A tryptophan set in a loop stood out in the binding site of the target, a bacterial DUF3024 domain-containing protein. An 82-residue helical minibinder was varied against this site, each round starting from the current lead, the best design up to that point. All structures and binding changes described here were predicted by computation, and none was observed experimentally.

Target sequence: MAFSEFEQKRYEKIVGSYIETRRPEPRIRDKLDISYRISGQSIEVFEVRPNWRDSSIIHEHPIAKATYVRTKNNWKIYWMRADLKWHGYEPDSTVKTLEQFIGVIDTDEFGCFWG

Starting binder: MFAEEIDRAIDIADERAERLEERSQNNPEAKSLVHDIFKGIRRLYFLLGKVDKNGESDESEREFNSIMEEIRELFAELEAVL

Predicted complex (target, then binder):
């Protein structure tokens, strides 16, 4: 079940504002950038990195994901581990608001998201 | 300049990681190490940004050295399983 148009615009504003603060300086962005995607009931944060030898090839490396659970009216937080699978973020596996998800990944208490 | 040193370290690490990534495609242990290497390289990009903005400091030099040691160890582990 996808987000409504109102929900999507609201979430884009919240997450987009945060991602702008996380993006590297402009001169670095053609080597590494940070972006997000809204898909289904999930919001995914990822690194964008052009292939070093062939810049026409773009790699996206997942960092964090928040999935909205309508029956509970909360968000489940995931992180990408070295096994290349999404794992629930055990320190704070759920939060009530998208703003709280932003706070969790920005604080990054254990280096799981940004390193 | 310290920022230039970080920039060169990133270029070397990126190029090497991509070469080894090609050899890692059928090896889950190698793919996991490549993931961790790229995560280390991302930390170098963020450090470069901090140094560009705030200039170098003893703290940023210690951070650079720490990240580089981690990356070197990961590269050694990767080479050993390839």
């Amino acid at each position: 079940m996808a987000f409504s148009e109102f929900e999507q615009k609201r979430y884009e504003k919240i997450v987009g504002s945060y991602i702008e603060t996380r993006r590297p300086e402009p001169r670095i962005r053609d080597k590494l950038d940070i972006s997000y995607r809204i898909s289904g009931q999930s919001i995914e944060v990822f690194e964008v990195r052009p292939n070093w030898r062939d810049s026409s090839i773009i790699h996206e490396h997942p960092i964090a994901k928040a999935t909205y659970v309508r029956t509970k009216n909360n968000w489940k937080i995931y992180w990408m581990r070295a096994d290349l699978k999404w794992h629930g973020y055990e320190p704070d596996s759920t939060v009530k608001t998208l703003e709280q998800f932003i706070g969790v990944i920005d604080t990054d208490e254990f280096g799981c998201f940004w390193g | 300049m310290f920022a230039e040193e970080i920039d060169r370290a990133i270029d070397i690490a990126d190029e090497r990681a991509e070469r080894l990534e090609e050899r890692s495609q059928n090896n889950p242990e190698a793919k996991s190490l490549v993931h961790d290497i790229f995560k280390g390289i991302r930390r170098l990009y963020f450090l470069l940004g901090k140094v560009d903005k705030n200039g170098e400091s003893d703290e940023s030099e210690r951070e650079f050295n720490s990240i580089m040691e981690e990356i070197r160890e990961l590269f050694a582990e990767l080479e050993a399983v390839l």

In the starting model, the binder's first helix laid Asp14, Glu15 and Glu18 against that tryptophan, Trp52, and its acidic side chains paired with target Arg27, Lys31, Arg49 and Arg53. The second helix ran from the target's Ala82 and Leu84, past its C-terminal residues, to a nonpolar patch around its Ile28 and Leu32.

In round 1, upon Asp11Asn + Ser32Asn + Arg42Leu + Arg43Met, the complex was predicted to form far less readily. Binder Arg42 had paired with target Glu47, hydrogen-bonded to the Phe113 backbone and rested against Leu32 and Ile63. Leucine cannot supply those polar bonds, nor can asparagine replace the salt bridge from Asp11 to target Lys31. The variant could not be placed reliably on the target, and no single swap could be blamed.

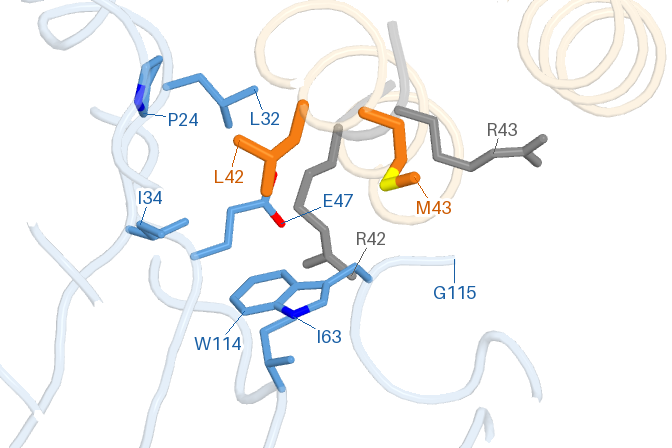
Arg42Leu and Arg43Met near target Glu47, Ile63 and Gly115, with old side chains in gray, new ones in orange and target residues in blue. Here and below, any dashes link polar atoms that lie close in one sampled model; the description keeps to bonds found in a majority of the models.

Round 2 tested Glu18Asp + Phe46Tyr, which, put simply, left the binder sticking about as tightly as before in the model. The shorter Asp18 gave up target Asn51, kept its packing and backbone hydrogen bond with Trp52, and gained a salt bridge to Arg49. Tyr46 left target Ile34 and Trp114 for Pro24 and the Arg22 backbone, while binder Asp7 lost its pairing with target Arg27. Gains and losses may have cancelled, and neither swap was kept.

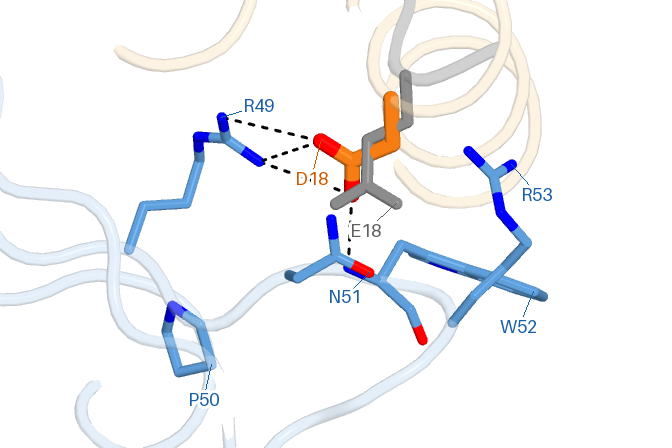
Glu18Asp beside target Arg49, Asn51, Trp52 and Arg53.

The Glu18Leu + Glu22Gln variant of round 3 was predicted to bind the target worse. Leu18 still lay against target Trp52 but lacked the glutamate's hydrogen bonds to Asn51 and the loop backbone. Gln22 only grazed target Arg53, where Glu22 had formed a salt bridge, and binder Glu15 slipped off Trp52. This loop seemed to favor polar partners that nonpolar contact alone did not replace.

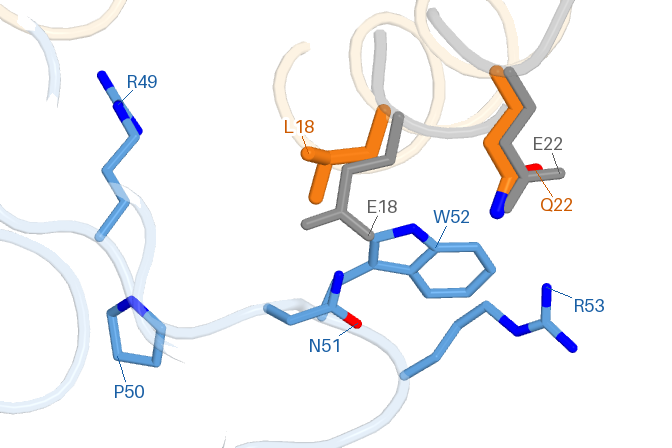
Glu18Leu and Glu22Gln alongside target Asn51, Trp52 and Arg53.

In the round 4 model, Glu15Tyr + Asp36Ala + Phe46Arg + Leu48Gln appeared to leave the binder far worse at binding. No dependable arrangement of the complex emerged. Binder Phe46 had rested on target Ile34 and Trp114, and Leu48 on target Ile28, so placing charged or polar groups against these hydrophobic residues was a plausible cause, though the other swaps may have contributed.

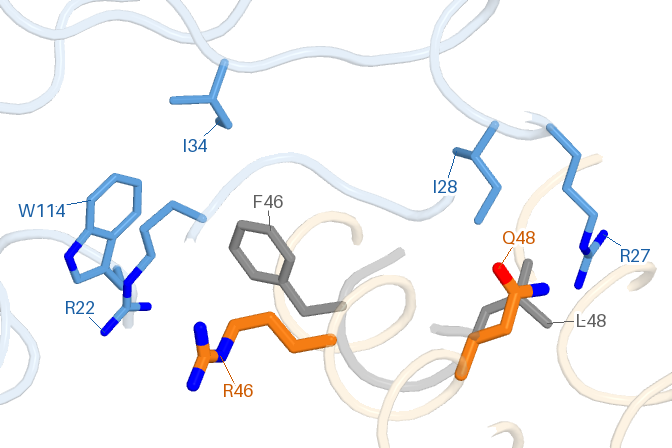
Phe46Arg and Leu48Gln with target Ile28, Ile34 and Trp114.

For round 5, the model suggested that Glu18Asp + Glu22Asp + Ser32Gln + Tyr45Asn left affinity far lower than before. The new contacts were too uncertain to read. Binder Tyr45 had covered target Ile28, Lys31 and Leu32, a surface that a small asparagine would struggle to span, and glutamine may have been too long for the place Ser32 held against target Ala82.

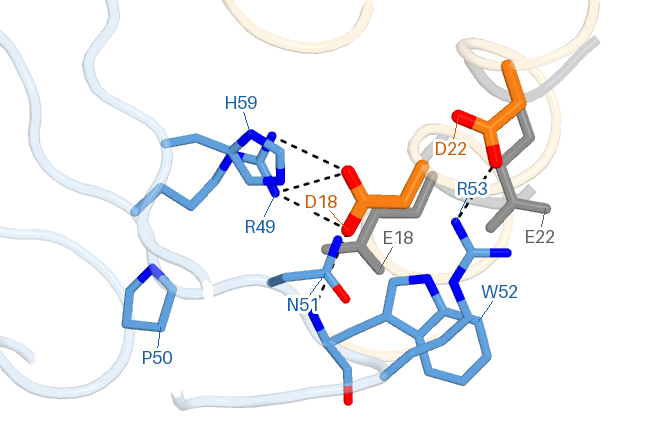
Glu18Asp and Glu22Asp near target Arg49, Trp52 and Arg53.

With Glu18Ile + Phe46Tyr in round 6, the design ranked below the current lead, still the starting sequence, in predicted binding. Ile18 touched target Trp52 without hydrogen-bonding to the loop, and Tyr46 again reached the target's Arg22 backbone. Binder Arg42 gained contact with target Trp114, while Leu48 lost target Ile28. Because round 2 had carried the same tyrosine, the comparison favored aspartate over isoleucine at position 18, probably for its polar bonds.

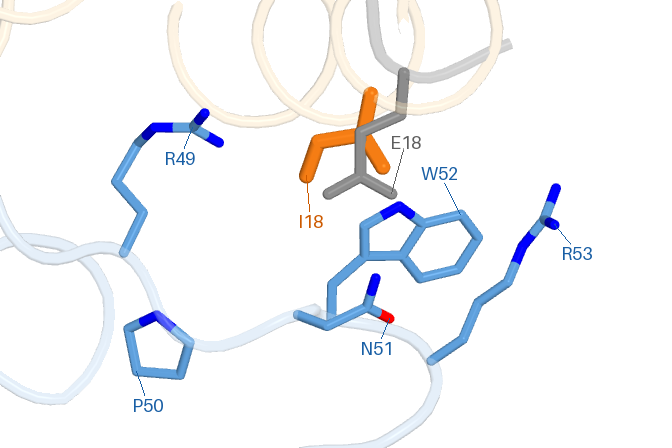
Glu18Ile next to target Asn51, Trp52 and Arg53.

In round 7, upon Glu18Asp + His35Phe, the complex was predicted to form more readily, and this variant became the current lead. His35 had contacted target Ala82 and Leu84, and the larger, nonpolar phenylalanine extended that contact to Met80 and Arg81. Asp18 retained its packing and backbone hydrogen bond with target Trp52, although binder Asp7 lost its bridge to target Arg27. Broader packing by Phe35 was the likelier source of the gain, but that swap was not tested alone.

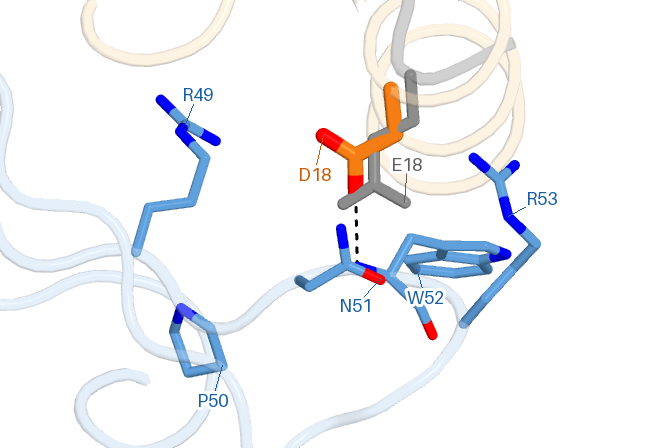
Glu18Asp against the target segment from Arg49 to Arg53.

Round 8 introduced Glu15Tyr + Lys31Phe + Ser32Pro + Arg43Met, which was expected to make the binder stick far less tightly. The model gave no trustworthy placement. Binder Lys31 had leaned on target Leu84, and Ser32 had hydrogen-bonded to the backbone of target Ala82. Proline removes that hydroxyl and tends to distort helices, making it a reasonable suspect among the four swaps.

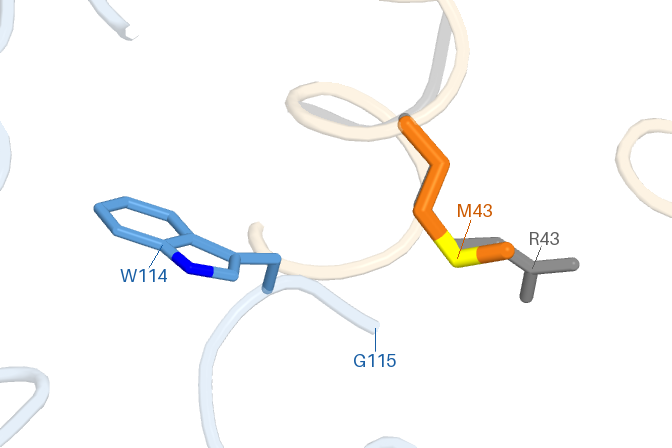
Arg43Met beside target Trp114 and Gly115.

The Glu15Pro + Leu48Lys variant of round 9 was computed to bind worse. Pro15 still touched target Trp52, as the glutamate had, but binder Asp11 lost its contact with that ring. Lys48 gave up the leucine's packing against target Ile28 and brought a positive charge close to Arg27. Charge repulsion and a proline inside the first helix could each have contributed.

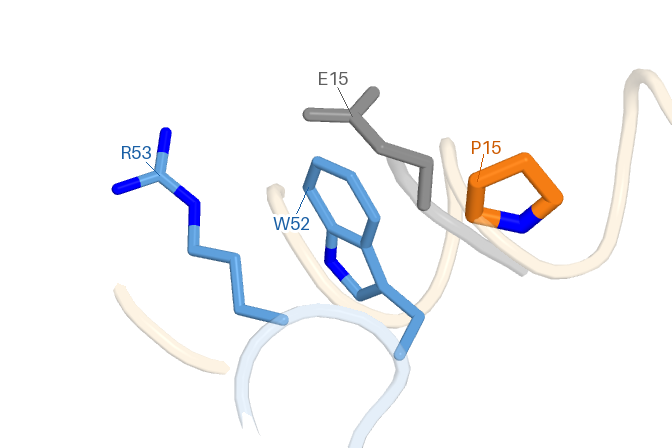
Glu15Pro near target Trp52 and Arg53.

As modelled in round 10, Tyr45Met appeared to leave the binder worse at binding the target. Methionine preserved contact with target Ile28 and Leu32 but no longer reached target Lys31, and binder Asp11 and Asp14 both came away from Trp52. This single swap suggested that the broad, rigid ring covered the patch better than a flexible chain, and perhaps helped to seat the neighboring helix.

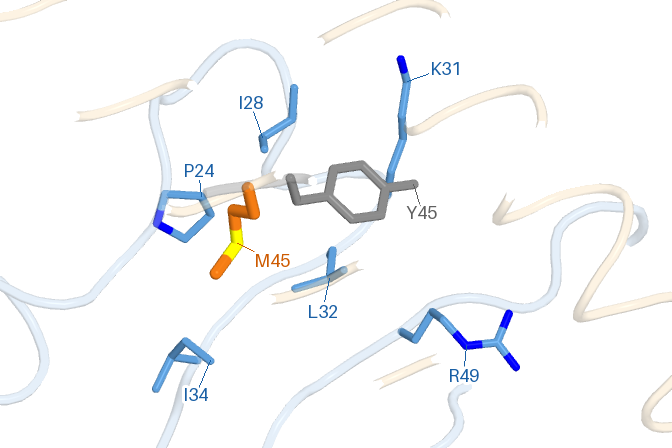
Tyr45Met among target Ile28, Lys31 and Leu32.

For round 11, the model suggested that Lys39Arg + Arg43Lys left affinity about where it was, and the pair was not retained. Arg39 kept the hydrogen bond to the backbone of target Gly111 but not that to Cys112, and Lys43 lay against target Gly115 as the arginine had. Both swaps preserved a long, positively charged side chain, which may explain the tolerance.

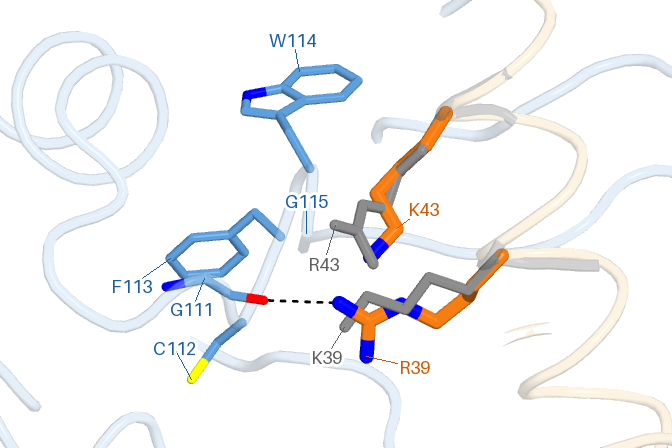
Lys39Arg and Arg43Lys along target residues Gly111 to Gly115.

With Met1Ser + Arg19Ile + Lys39Val + Glu77Lys in round 12, the design ranked above the current lead in predicted binding, and all four swaps were carried forward. The contacts did not explain this. Val39 lost the lysine's hydrogen bonds to target Gly111 and Cys112 and merely brushed Gly115. Binder position 19 stayed at the fringe of target Arg53, and positions 1 and 77 made no lasting contact with the target before or after.

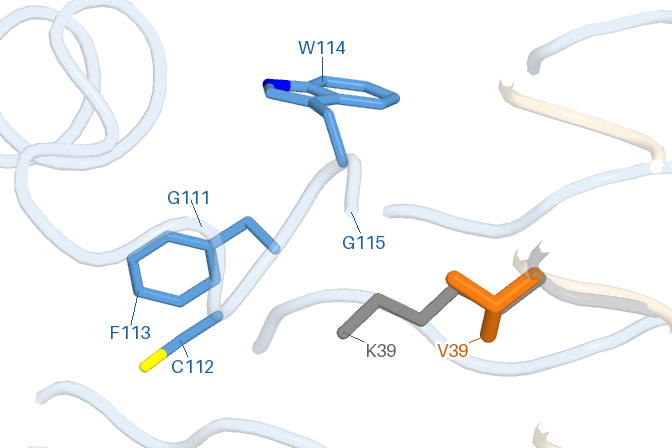
Lys39Val near target Gly111, Cys112 and Gly115.

In round 13, upon Asp7Ser + Ser32Ala + Phe35Leu + Asp36Ala, the modelled complex formed far less readily. Ser7 lost the salt bridges that Asp7 made to target Arg27 and Lys31 in the current lead. Ala32 still touched target Ala82 but could not hydrogen-bond to it, and Ala36 lost a marginal contact there. Leu35 reached only target Leu84, leaving Met80, Arg81 and Ala82. The drop probably reflected losses at both ends of the interface.

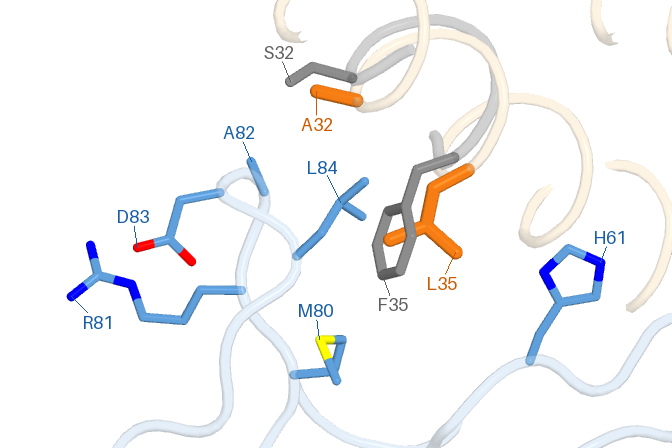
Phe35Leu and Ser32Ala with target Met80, Arg81, Ala82 and Leu84.

The Asp14Ala + Phe35Leu + Phe38Leu + Arg42Lys variant of round 14 was predicted to bind far worse, with no well-defined position on the target. Binder Asp14 and Phe38 had both engaged target Arg49, while Arg42 had linked target Glu47 with the backbones of Phe113 and Trp114. Lysine keeps the charge but lacks arginine's flat, branched hydrogen-bonding group. That difference, together with the removal of two aromatic rings, may have undermined the center of the interface.

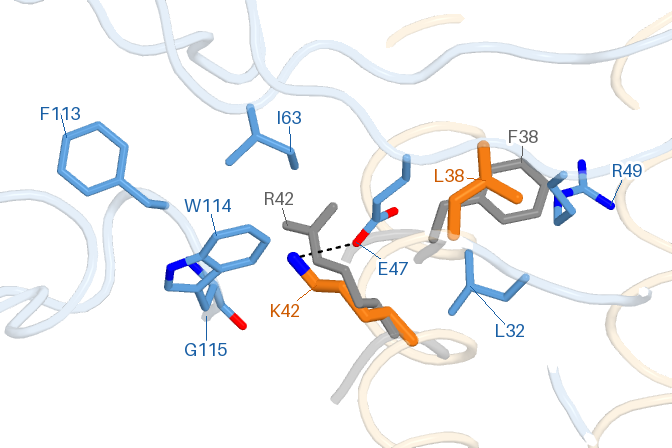
Arg42Lys and Phe38Leu near target Glu47, Arg49, Phe113 and Trp114.

In the round 15 model, Asp14Val appeared to leave the binder better at binding, and the variant became the current lead. Position 14 exchanged a salt bridge with target Arg49 for packing against Trp52, and binder Phe35 gained contact with target His61. A small hydrophobic group may have suited the tryptophan's surroundings, and the lost charge was perhaps dispensable because binder Asp18 paired with Arg49 in this design.

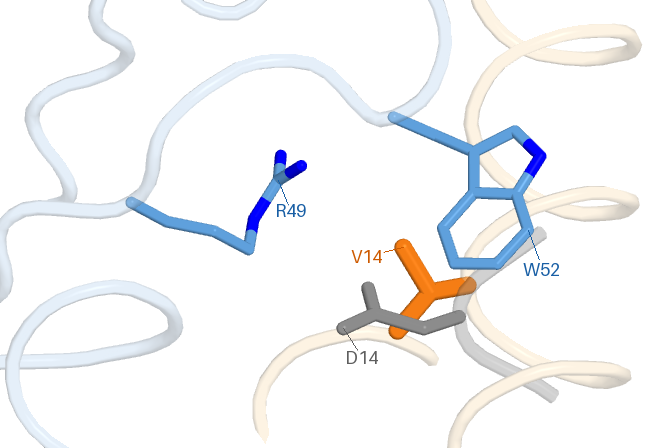
Asp14Val with target Arg49 and Trp52.

For round 16, the model suggested that Glu15Lys + Phe75Gln left affinity essentially unchanged, and the swaps were not kept. Lys15 lay against target Trp52 as Glu15 had, so this contact seemed to depend little on charge. Position 75, in the binder's third helix, had no persistent target contact in either form. Binder Val14 lost its packing on Trp52 without an evident penalty, a caution against crediting the previous gain to that contact alone.

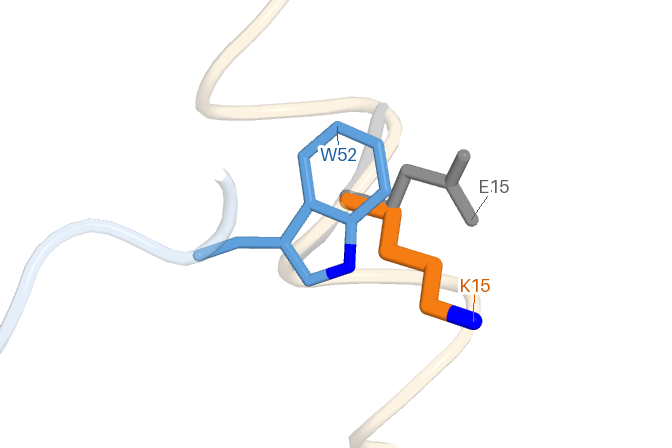
Glu15Lys beside target Trp52.

The best design overall came from round 15 and ranked far above the start in predicted binding, with a confidently modelled interface. It carried Met1Ser + Asp14Val + Glu18Asp + Arg19Ile + His35Phe + Lys39Val + Glu77Lys.

Final binder: SFAEEIDRAIDIAVERADILEERSQNNPEAKSLVFDIFVGIRRLYFLLGKVDKNGESDESEREFNSIMEEIRELFAKLEAVL

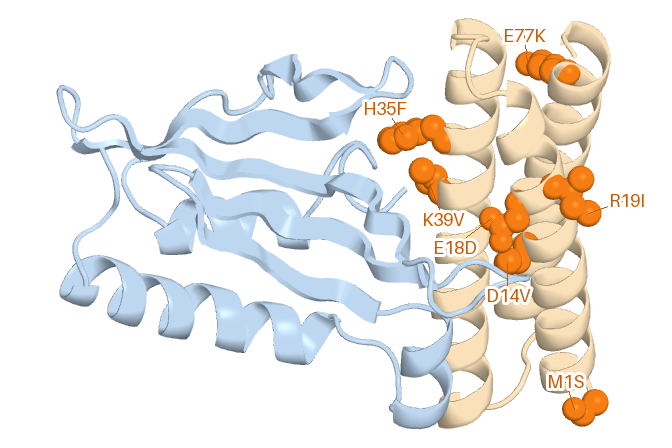
The whole final complex, with the target in pale blue, the binder in pale orange and side chains that differ from the start as orange spheres.

Taken together, the predictions favored a binder whose second helix presented aromatic rings on either side of an arginine: Phe35 against the target stretch from Met80 to Leu84, Arg42 between target Glu47 and the C-terminal backbone, and Tyr45 over target Ile28, Lys31 and Leu32. Of these, only Tyr45 was tested alone. The best design also retained a small hydrogen-bonding Ser32 and hydrophobic Phe38, Phe46 and Leu48. Beside target Trp52, the predictions favored valine over aspartate at binder position 14 and an acidic hydrogen-bond acceptor at 18, while binder Asp7 and Asp52 complemented the basic edge around target Arg27. Binder positions 15, 39 and 43 tolerated some change. The swaps to avoid, judged mostly from combinations, were helix prolines, aliphatic residues at 18, loss of the ring at 35 or 45, replacement of Arg42, and positive charge at 46 or 48, near the target's own arginines.